Substitutions in a minibinder for Acinetobacter 3-hydroxylacyl-ACP dehydratase

The target is 3-hydroxylacyl-ACP dehydratase from Acinetobacter.

Target sequence: MNINENASQYIPHEAPMVFVDDLIEIFDQGALASLTIRPELLFCTAQGLPSWTSIELMAQTISAYSGRNGRQRGHTPRIGFLLGTRKLNLPVAFFELGSTLIIRIEQQYLHEGLGQFACEIEYQAHKISALLSVYEPTVDQDNKENT

Starting binder sequence: MTVSEVFQQLADKIEEASKHKFKSEEDAKRYKQNIIDEMKEKAKELSEEERKKSVLFLEHIFYI

This is the structural model for those sequences.
Amino acid sequence: MNINENASQYIPHEAPMVFVDDLIEIFDQGALASLTIRPELLFCTAQGLPSWTSIELMAQTISAYSGRNGRQRGHTPRIGFLLGTRKLNLPVAFFELGSTLIIRIEQQYLHEGLGQFACEIEYQAHKISALLSVYEPTVDQDNKENT
Amino acid sequence: MTVSEVFQQLADKIEEASKHKFKSEEDAKRYKQNIIDEMKEKAKELSEEERKKSVLFLEHIFYI
């Protein structure tokens, strides 16, 4: 499903920690987001945005995807946790000013709040990739217990 | 030490964390907080401006 929604509405982050611009596509088990590299981004220099921020870019996209799904079920955004990353591949040191990143996340599994996402960032001819493990606390844990 | 070197070490520690088998949500939170505390200590070698930005980023990277 193609969309054009500001991602920050779905995450608990606030400036200056909001990086991701828009959610642009929603899949059954994932999303695409976009970010245009602006000089105001945290850690950005004349060289651009350091590529090690990719973990945060991927994590914010997961957070926005999860927050959007929760809002569709009548929930407010919830704070989850990044538990770890694997296979982080950073082929470049910086993302140039003015470039647009496409961030893809795809949920590989989710069980009892534990999720794993295959994440990629398309930057020019390069692909940044990682596997992110996250924990998403269930909404109304006490309500679940009452059943 | 540079900002990039601090965050390369963070990336390495996050990868190590993904190999860990956590017993509980609280065990995972404690492990994560230990990483944050260690990285904040390393960030003391940065300029004050870079340290402030790094601390802000460290306190958010584990919360999504």
């Amino acid at each position: 499903m193609n969309i054009n929604e500001n991602a920050s509405q779905y995450i608990p982050h606030e400036a200056p920690m909001v990086f991701v611009d828009d959610l642009i596509e929603i899949f059954d088990q994932g999303a695409l987001a976009s970010l245009t590299i602006r000089p105001e981004l945290l850690f950005c220099t004349a060289q651009g945005l350091p590529s090690w921020t990719s973990i945060e870019l991927m994590a914010q996209t997961i957070s926005a995807y999860s927050g959007r799904n929760g809002r569709q079920r009548g929930h407010t955004p919830r704070i989850g946790f990044l538990l770890g990353t694997r296979k982080l591949n950073l082929p470049v040191a910086f993302f140039e000013l003015g470039s647009t990143l496409i961030i893809r996340i795809e949920q590989q599994y989710l069980h009892e709040g534990l999720g794993q996402f295959a994440c990629e960032i398309e930057y020019q001819a390069h692909k940044i990739s990682a596997l992110l493990s996250v924990y998403e606390p269930t909404v109304d844990q006490d309500n679940k217990e009452n059943t | 030490m540079t900002v990039s070197e601090v965050f390369q070490q963070l990336a390495d520690k996050i990868e190590e964390a993904s190999k860990h088998k956590f017993k509980s949500e609280e065990d995972a939170k404690r492990y994560k907080q230990n990483i944050i505390d260690e990285m904040k200590e390393k960030a003391k070698e940065l300029s004050e401006e870079e340290r402030k930005k790094s601390v802000l980023f460290l306190e958010h990277i584990f919360y999504i």

All structures here, and all effects on binding judged from them, are computed rather than measured.

1. Is the S54K variant predicted to be a stronger binder than its parent, the starting design? No, weaker. S54, in the binder's third helix, only grazes F43 in a target loop. With lysine there, the binder can no longer be placed reliably on the target. A long, charged side chain may fit poorly beside the aromatic ring, and the parent stays as it is.

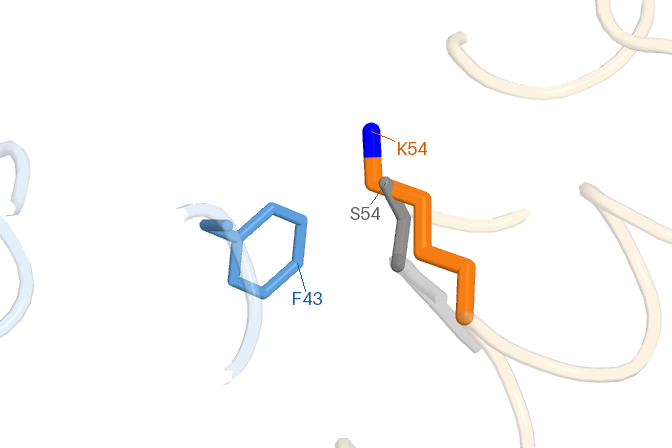
S54K near target F43, with the variant laid onto the parent's pose, the old side chain in gray, the new one in orange and the target in blue. The close-ups each come from a single predicted structure, whose polar contacts are dashed; a bond that most other predictions lack is treated as absent in the text.

2. What is the expected affinity change for the I61N variant? A decrease. I61, in the binder's third helix, rests against I55 in a target helix, whereas the asparagine variant has no dependable docked position. The likely cost is putting a polar amide where two hydrophobic surfaces meet, and isoleucine stays.

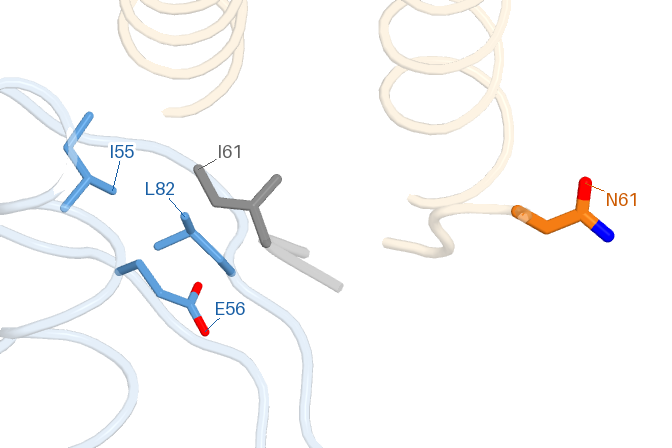
I61N laid onto the parent's pose, with target I55, E56 and L82.

3. Would the S54D variant be expected to bind better or worse than the parent? Worse. The serine's light contact with target F43 again gives way to an uncertain binding arrangement. Both charges fare poorly here, which suggests that the trouble is charge of either sign, or the extra size. Serine is kept.

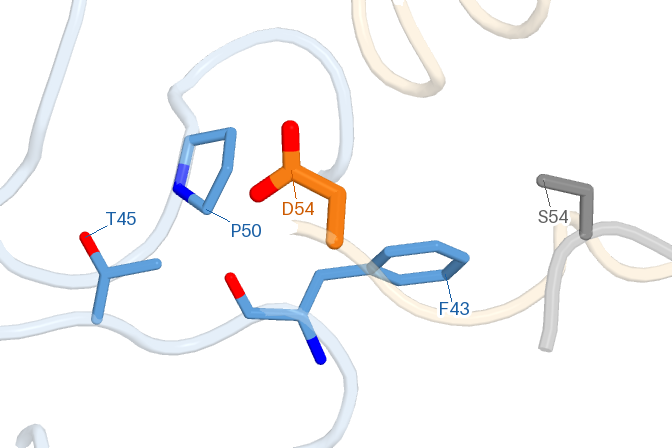
S54D laid onto the parent's pose, with target F43, T45 and P50.

4. Is the V3Y variant modelled as a stronger binder? No, it's a weaker one. V3, early in the binder's first helix, nestles against target F43 and W52. With tyrosine, the complex is too uncertain to read contacts from. The ring may be too large for the space that valine fills, and the substitution is dropped.

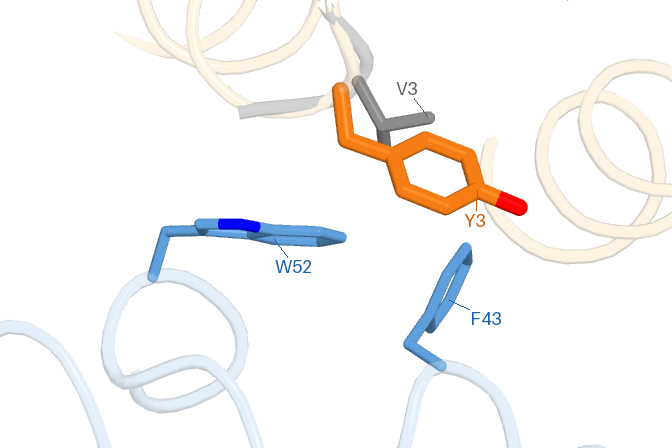
V3Y beside target F43 and W52.

5. Is the Q8Y variant predicted to bind more strongly than the parent? Yes, far more strongly. Q8, in the binder's first helix, has no consistent contact with the target, but tyrosine reaches target W52. An aromatic ring offers tryptophan a broad surface to lie against, which probably explains the gain. This variant becomes the parent.

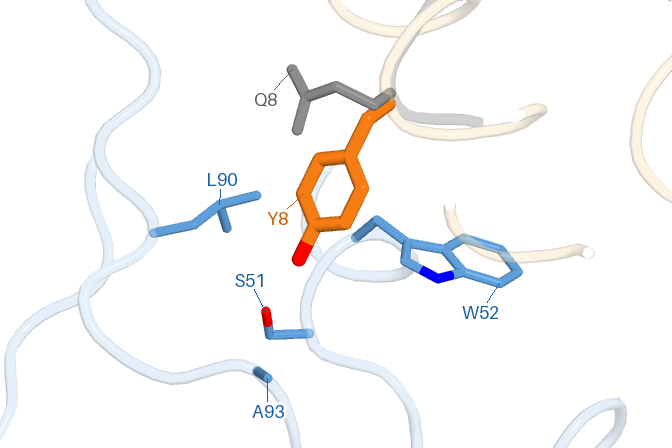
Q8Y with target S51, W52, L90 and A93.

6. What affinity change is expected for the Y63K variant? An increase. Y63, in the binder's C-terminal tail, lies against target I79 and F81, while lysine keeps only I79. Lysine's hydrocarbon stem can cover a hydrophobic neighbor while its charge stays in water, but the contacts don't explain why it does better. Y63K is carried forward.

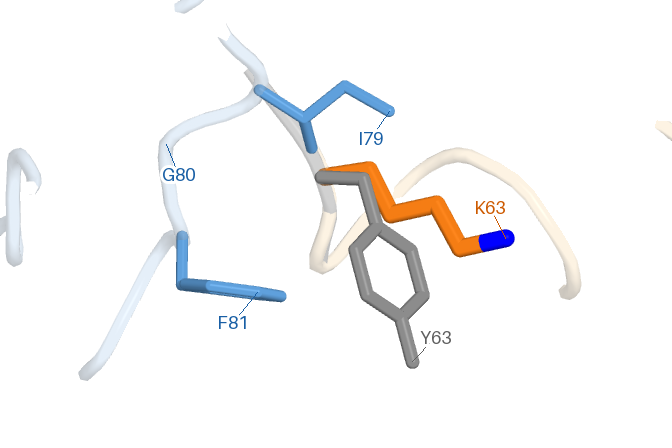
Y63K with target I79, G80 and F81.

7. Would the A28I variant be predicted to bind better or worse than the parent? Better. A28, in the binder's second helix, makes no lasting target contact. Isoleucine reaches F81, L83 and Y135 on the target's strands, apparently filling a hydrophobic patch that alanine is too short to cover. Elsewhere, binder I14 gains a backbone hydrogen bond with target T85, and binder F22 and E25 meet target L83 and F81 respectively, while binder E15 leaves target R86. A28I joins the parent.

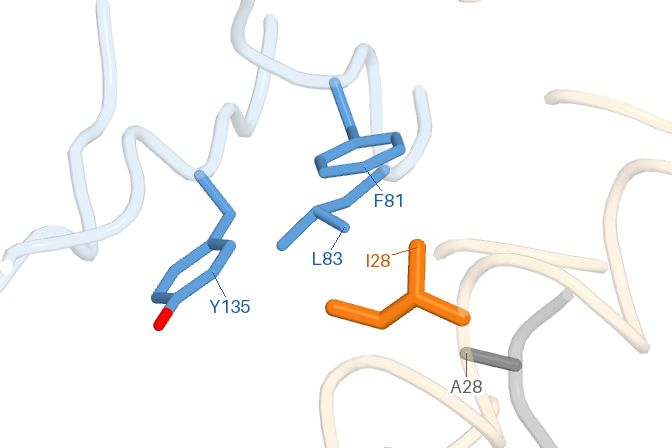
A28I with target F81, L83 and Y135.

8. Is the I61V variant computed to be a stronger binder? No, it binds about as well. In this round's parent, the isoleucine sits against target I55 and E56, while the shorter valine only brushes target E56 and L82. The position seems to tolerate a smaller side chain that remains hydrophobic. The parent keeps I61.

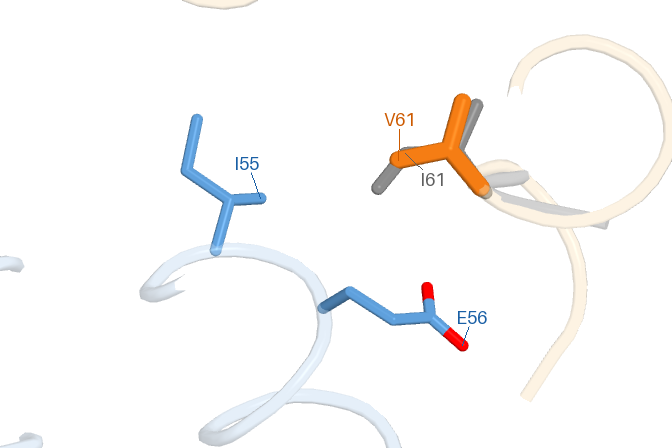
I61V beside target I55 and E56.

9. What is the expected affinity change for the K53W variant? A decrease. K53, in the binder's third helix, leans on target loop residues L42 and F43. Tryptophan keeps both and adds target P16, and binder V3 picks up target W52. However, binder F57 loses target T53, and binder I61 loses target E56. The bulky ring may gain its local contact by shifting the rest of the helix, and lysine stays.

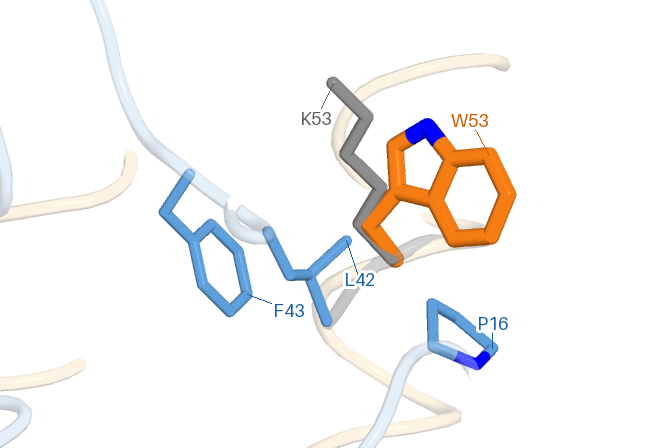
K53W with target P16, L42 and F43.

10. Would the F7L variant be expected to bind better or worse than the parent? Worse. F7, in the binder's first helix, touches both F43 and W52 of the target, and leucine retains only W52. Binder E15 gains contact with target R86 and a hydrogen bond to the backbone of target K87, but these do not make up the difference. Leucine's branched shape may sit awkwardly here, and it is not adopted.

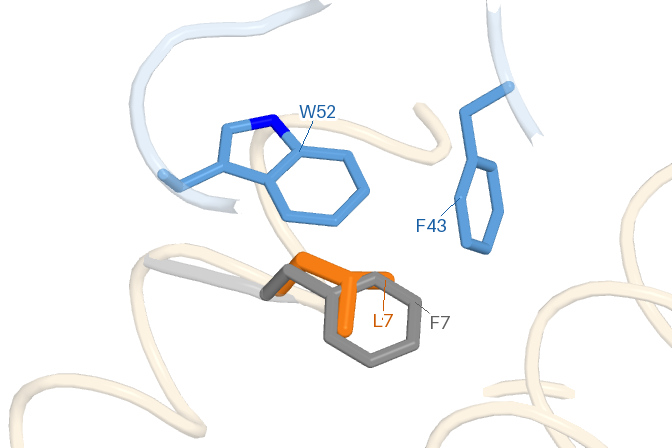
F7L beside target F43 and W52.

11. Is the F7M variant predicted to be a stronger binder than the parent? Yes, stronger. Like leucine, methionine keeps target W52 and gives up target F43, so losing F43 cannot by itself explain the previous round. Binder F57 also loses target T53. Perhaps a flexible, unbranched chain adapts better to the tryptophan, though the contacts don't settle this. F7M is carried forward.

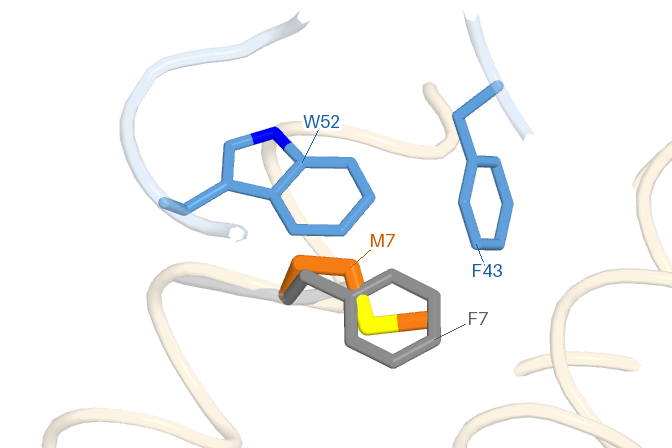
F7M beside target F43 and W52.

12. What affinity change is expected for the S4H variant? None to speak of. S4, in the binder's first helix, forms a hydrogen bond with target W52. Histidine preserves that bond and also reaches target P50 and F94, while binder H60 meets target H13. The shared hydrogen bond may be what matters, with the added surface worth little. Serine remains.

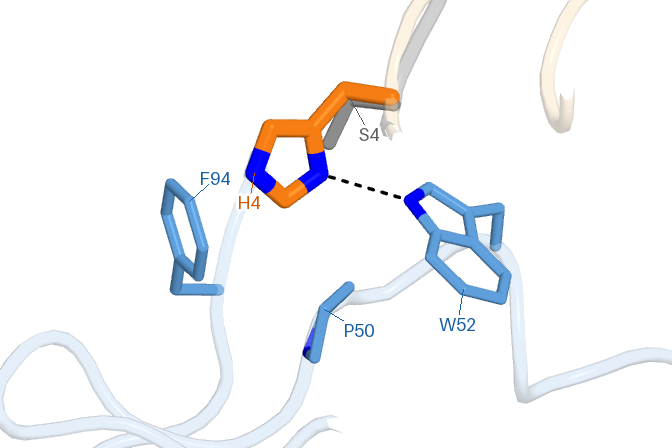
S4H with target P50, W52 and F94.

13. Would the A17Y variant be predicted to bind better or worse than the parent? Worse. A17, in the binder's first helix, skims target L83, and the much larger tyrosine does no more. Binder I14 loses its backbone hydrogen bond with target T85, and binder S18 and K32 lose their packing against target R86 and F81 respectively. New contacts from binder E15 to target R86 and binder H60 to target H13 don't compensate. The ring probably disturbs the fit along the target strand, and alanine stays.

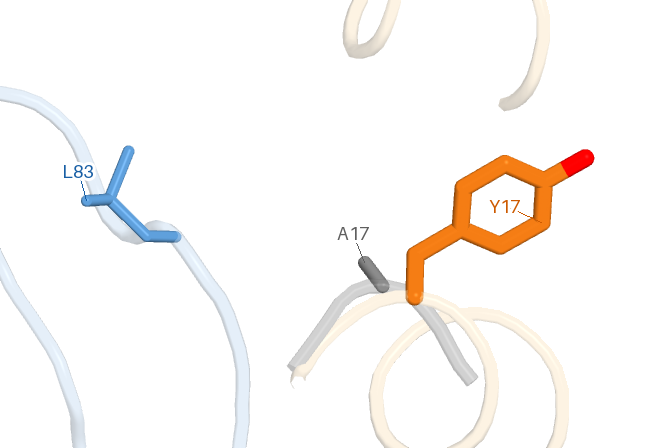
A17Y beside target L83.

14. Is the A11S variant modelled as a stronger binder? No, it binds about as well. A11, in the binder's first helix, lightly touches target I55, T85 and L88. Serine does the same and also brushes target W52. Binder H60 gains target H13, while binder I61 loses target I55. Either small side chain seems acceptable, and the parent is unchanged.

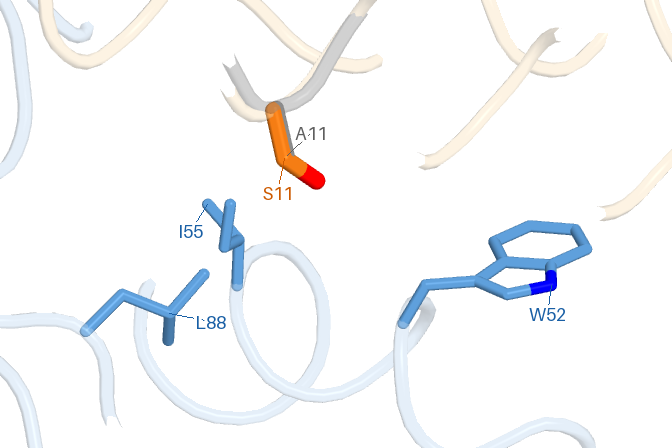
A11S with target W52, I55 and L88.

15. Is the F62S variant predicted to bind more strongly than the parent? No, far more weakly. F62, in the binder's tail, forms a main-chain hydrogen bond with target L82, and serine keeps it. Binder I61 loses target E56, while binder E25 and H60 gain target Y135 and H13 respectively. These shifts hardly explain so large a drop. The ring may instead support the binder's own fold and position the tail. Phenylalanine is retained.

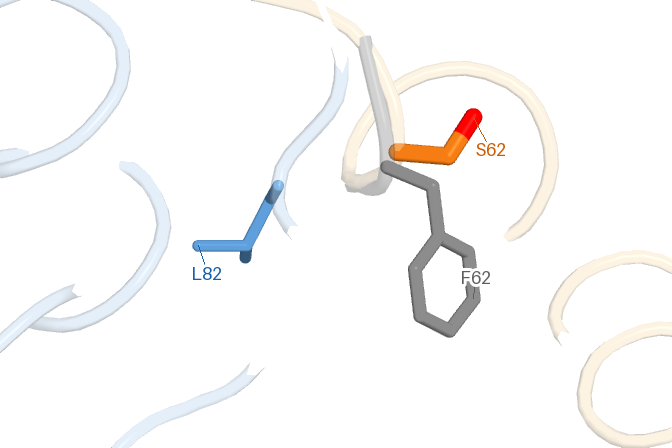
F62S beside target L82.

16. What is the expected affinity change for the I61K variant? A large decrease. Isoleucine contacts target I55 and E56, but lysine keeps only I55 and forms no salt bridge with the glutamate. Taken with the asparagine and valine rounds, this suggests a site that needs a nonpolar side chain despite the acid nearby. The parent stands.

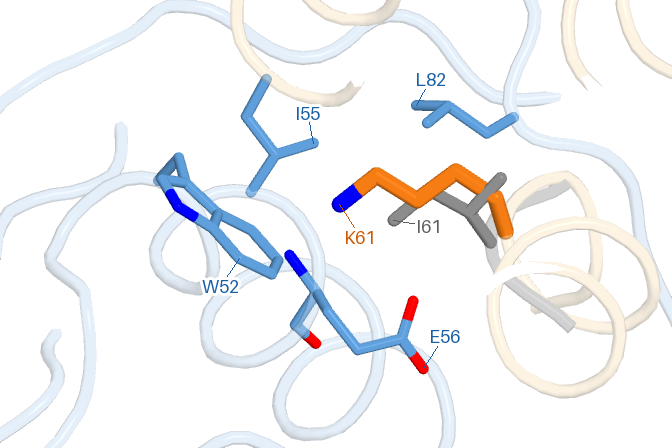
I61K with target W52, I55, E56 and L82.

17. Would the R51H variant be expected to bind better or worse than the parent? Neither; about the same. At this position in the binder's third helix, neither arginine nor histidine makes a sustained target contact, which probably explains the indifference. Binder H60 again meets target H13 with no evident benefit, and arginine is kept.

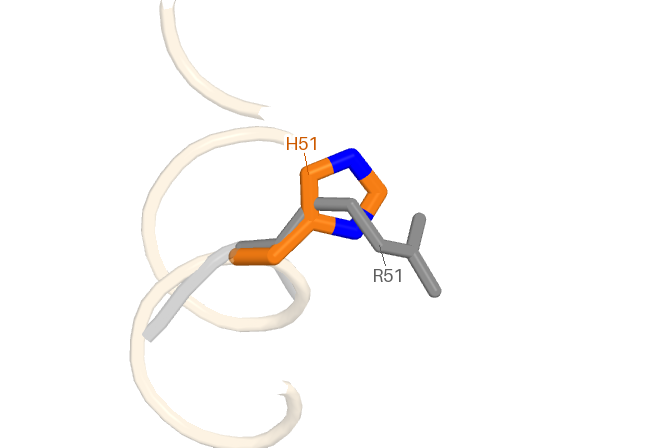
R51H, with no target residue close enough to be drawn.

The best design overall carries F7M, Q8Y, A28I and Y63K. It is predicted to bind far better than the starting design, and its interface is modelled with confidence.

Final binder sequence: MTVSEVMYQLADKIEEASKHKFKSEEDIKRYKQNIIDEMKEKAKELSEEERKKSVLFLEHIFKI

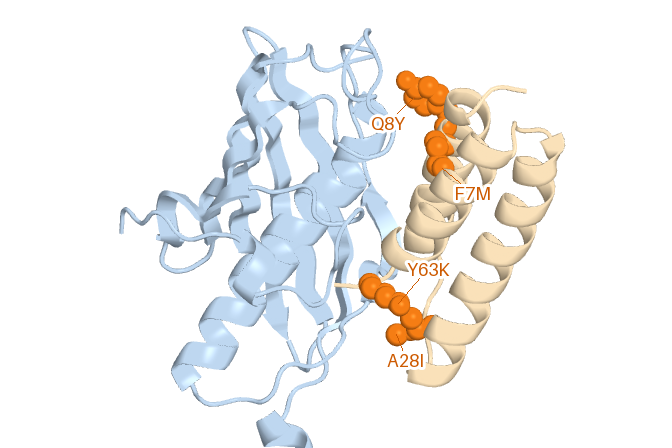
The whole final complex, with the target in pale blue, the binder in pale orange and the side chains changed by F7M, Q8Y, A28I and Y63K as orange spheres.

The predictions favor a binder that surrounds target W52 and F43 with well-fitted, mostly nonpolar side chains. On the binder's first helix, that means a compact valine at 3, a hydrogen-bonding serine or histidine at 4, methionine at 7 and especially tyrosine at 8. From the third helix, binder F57 meets the same aromatic pair, while binder K53, L56 and H60 cover the neighboring target loops. Binder position 61, facing target I55 and E56, does best with isoleucine or valine.

Along the target's strands, the predictions favor isoleucine at binder position 28, against target F81, L83 and Y135. Binder I14, F62 and I64 form backbone hydrogen bonds with target T85, L82 and G80 respectively. The binder's tail does best with phenylalanine at 62 and lysine at 63, and its final isoleucine lies against a largely hydrophobic patch that includes target A59, F81 and V134.

In the binder, the predictions argue against charge at 54, a polar or charged side chain at 61, serine at 62, leucine at 7, and large aromatic rings at 3, 17 and 53. Added bulk is favored at 8 and 28, where the original side chain has no regular contact and a larger one reaches a nonpolar surface on the target.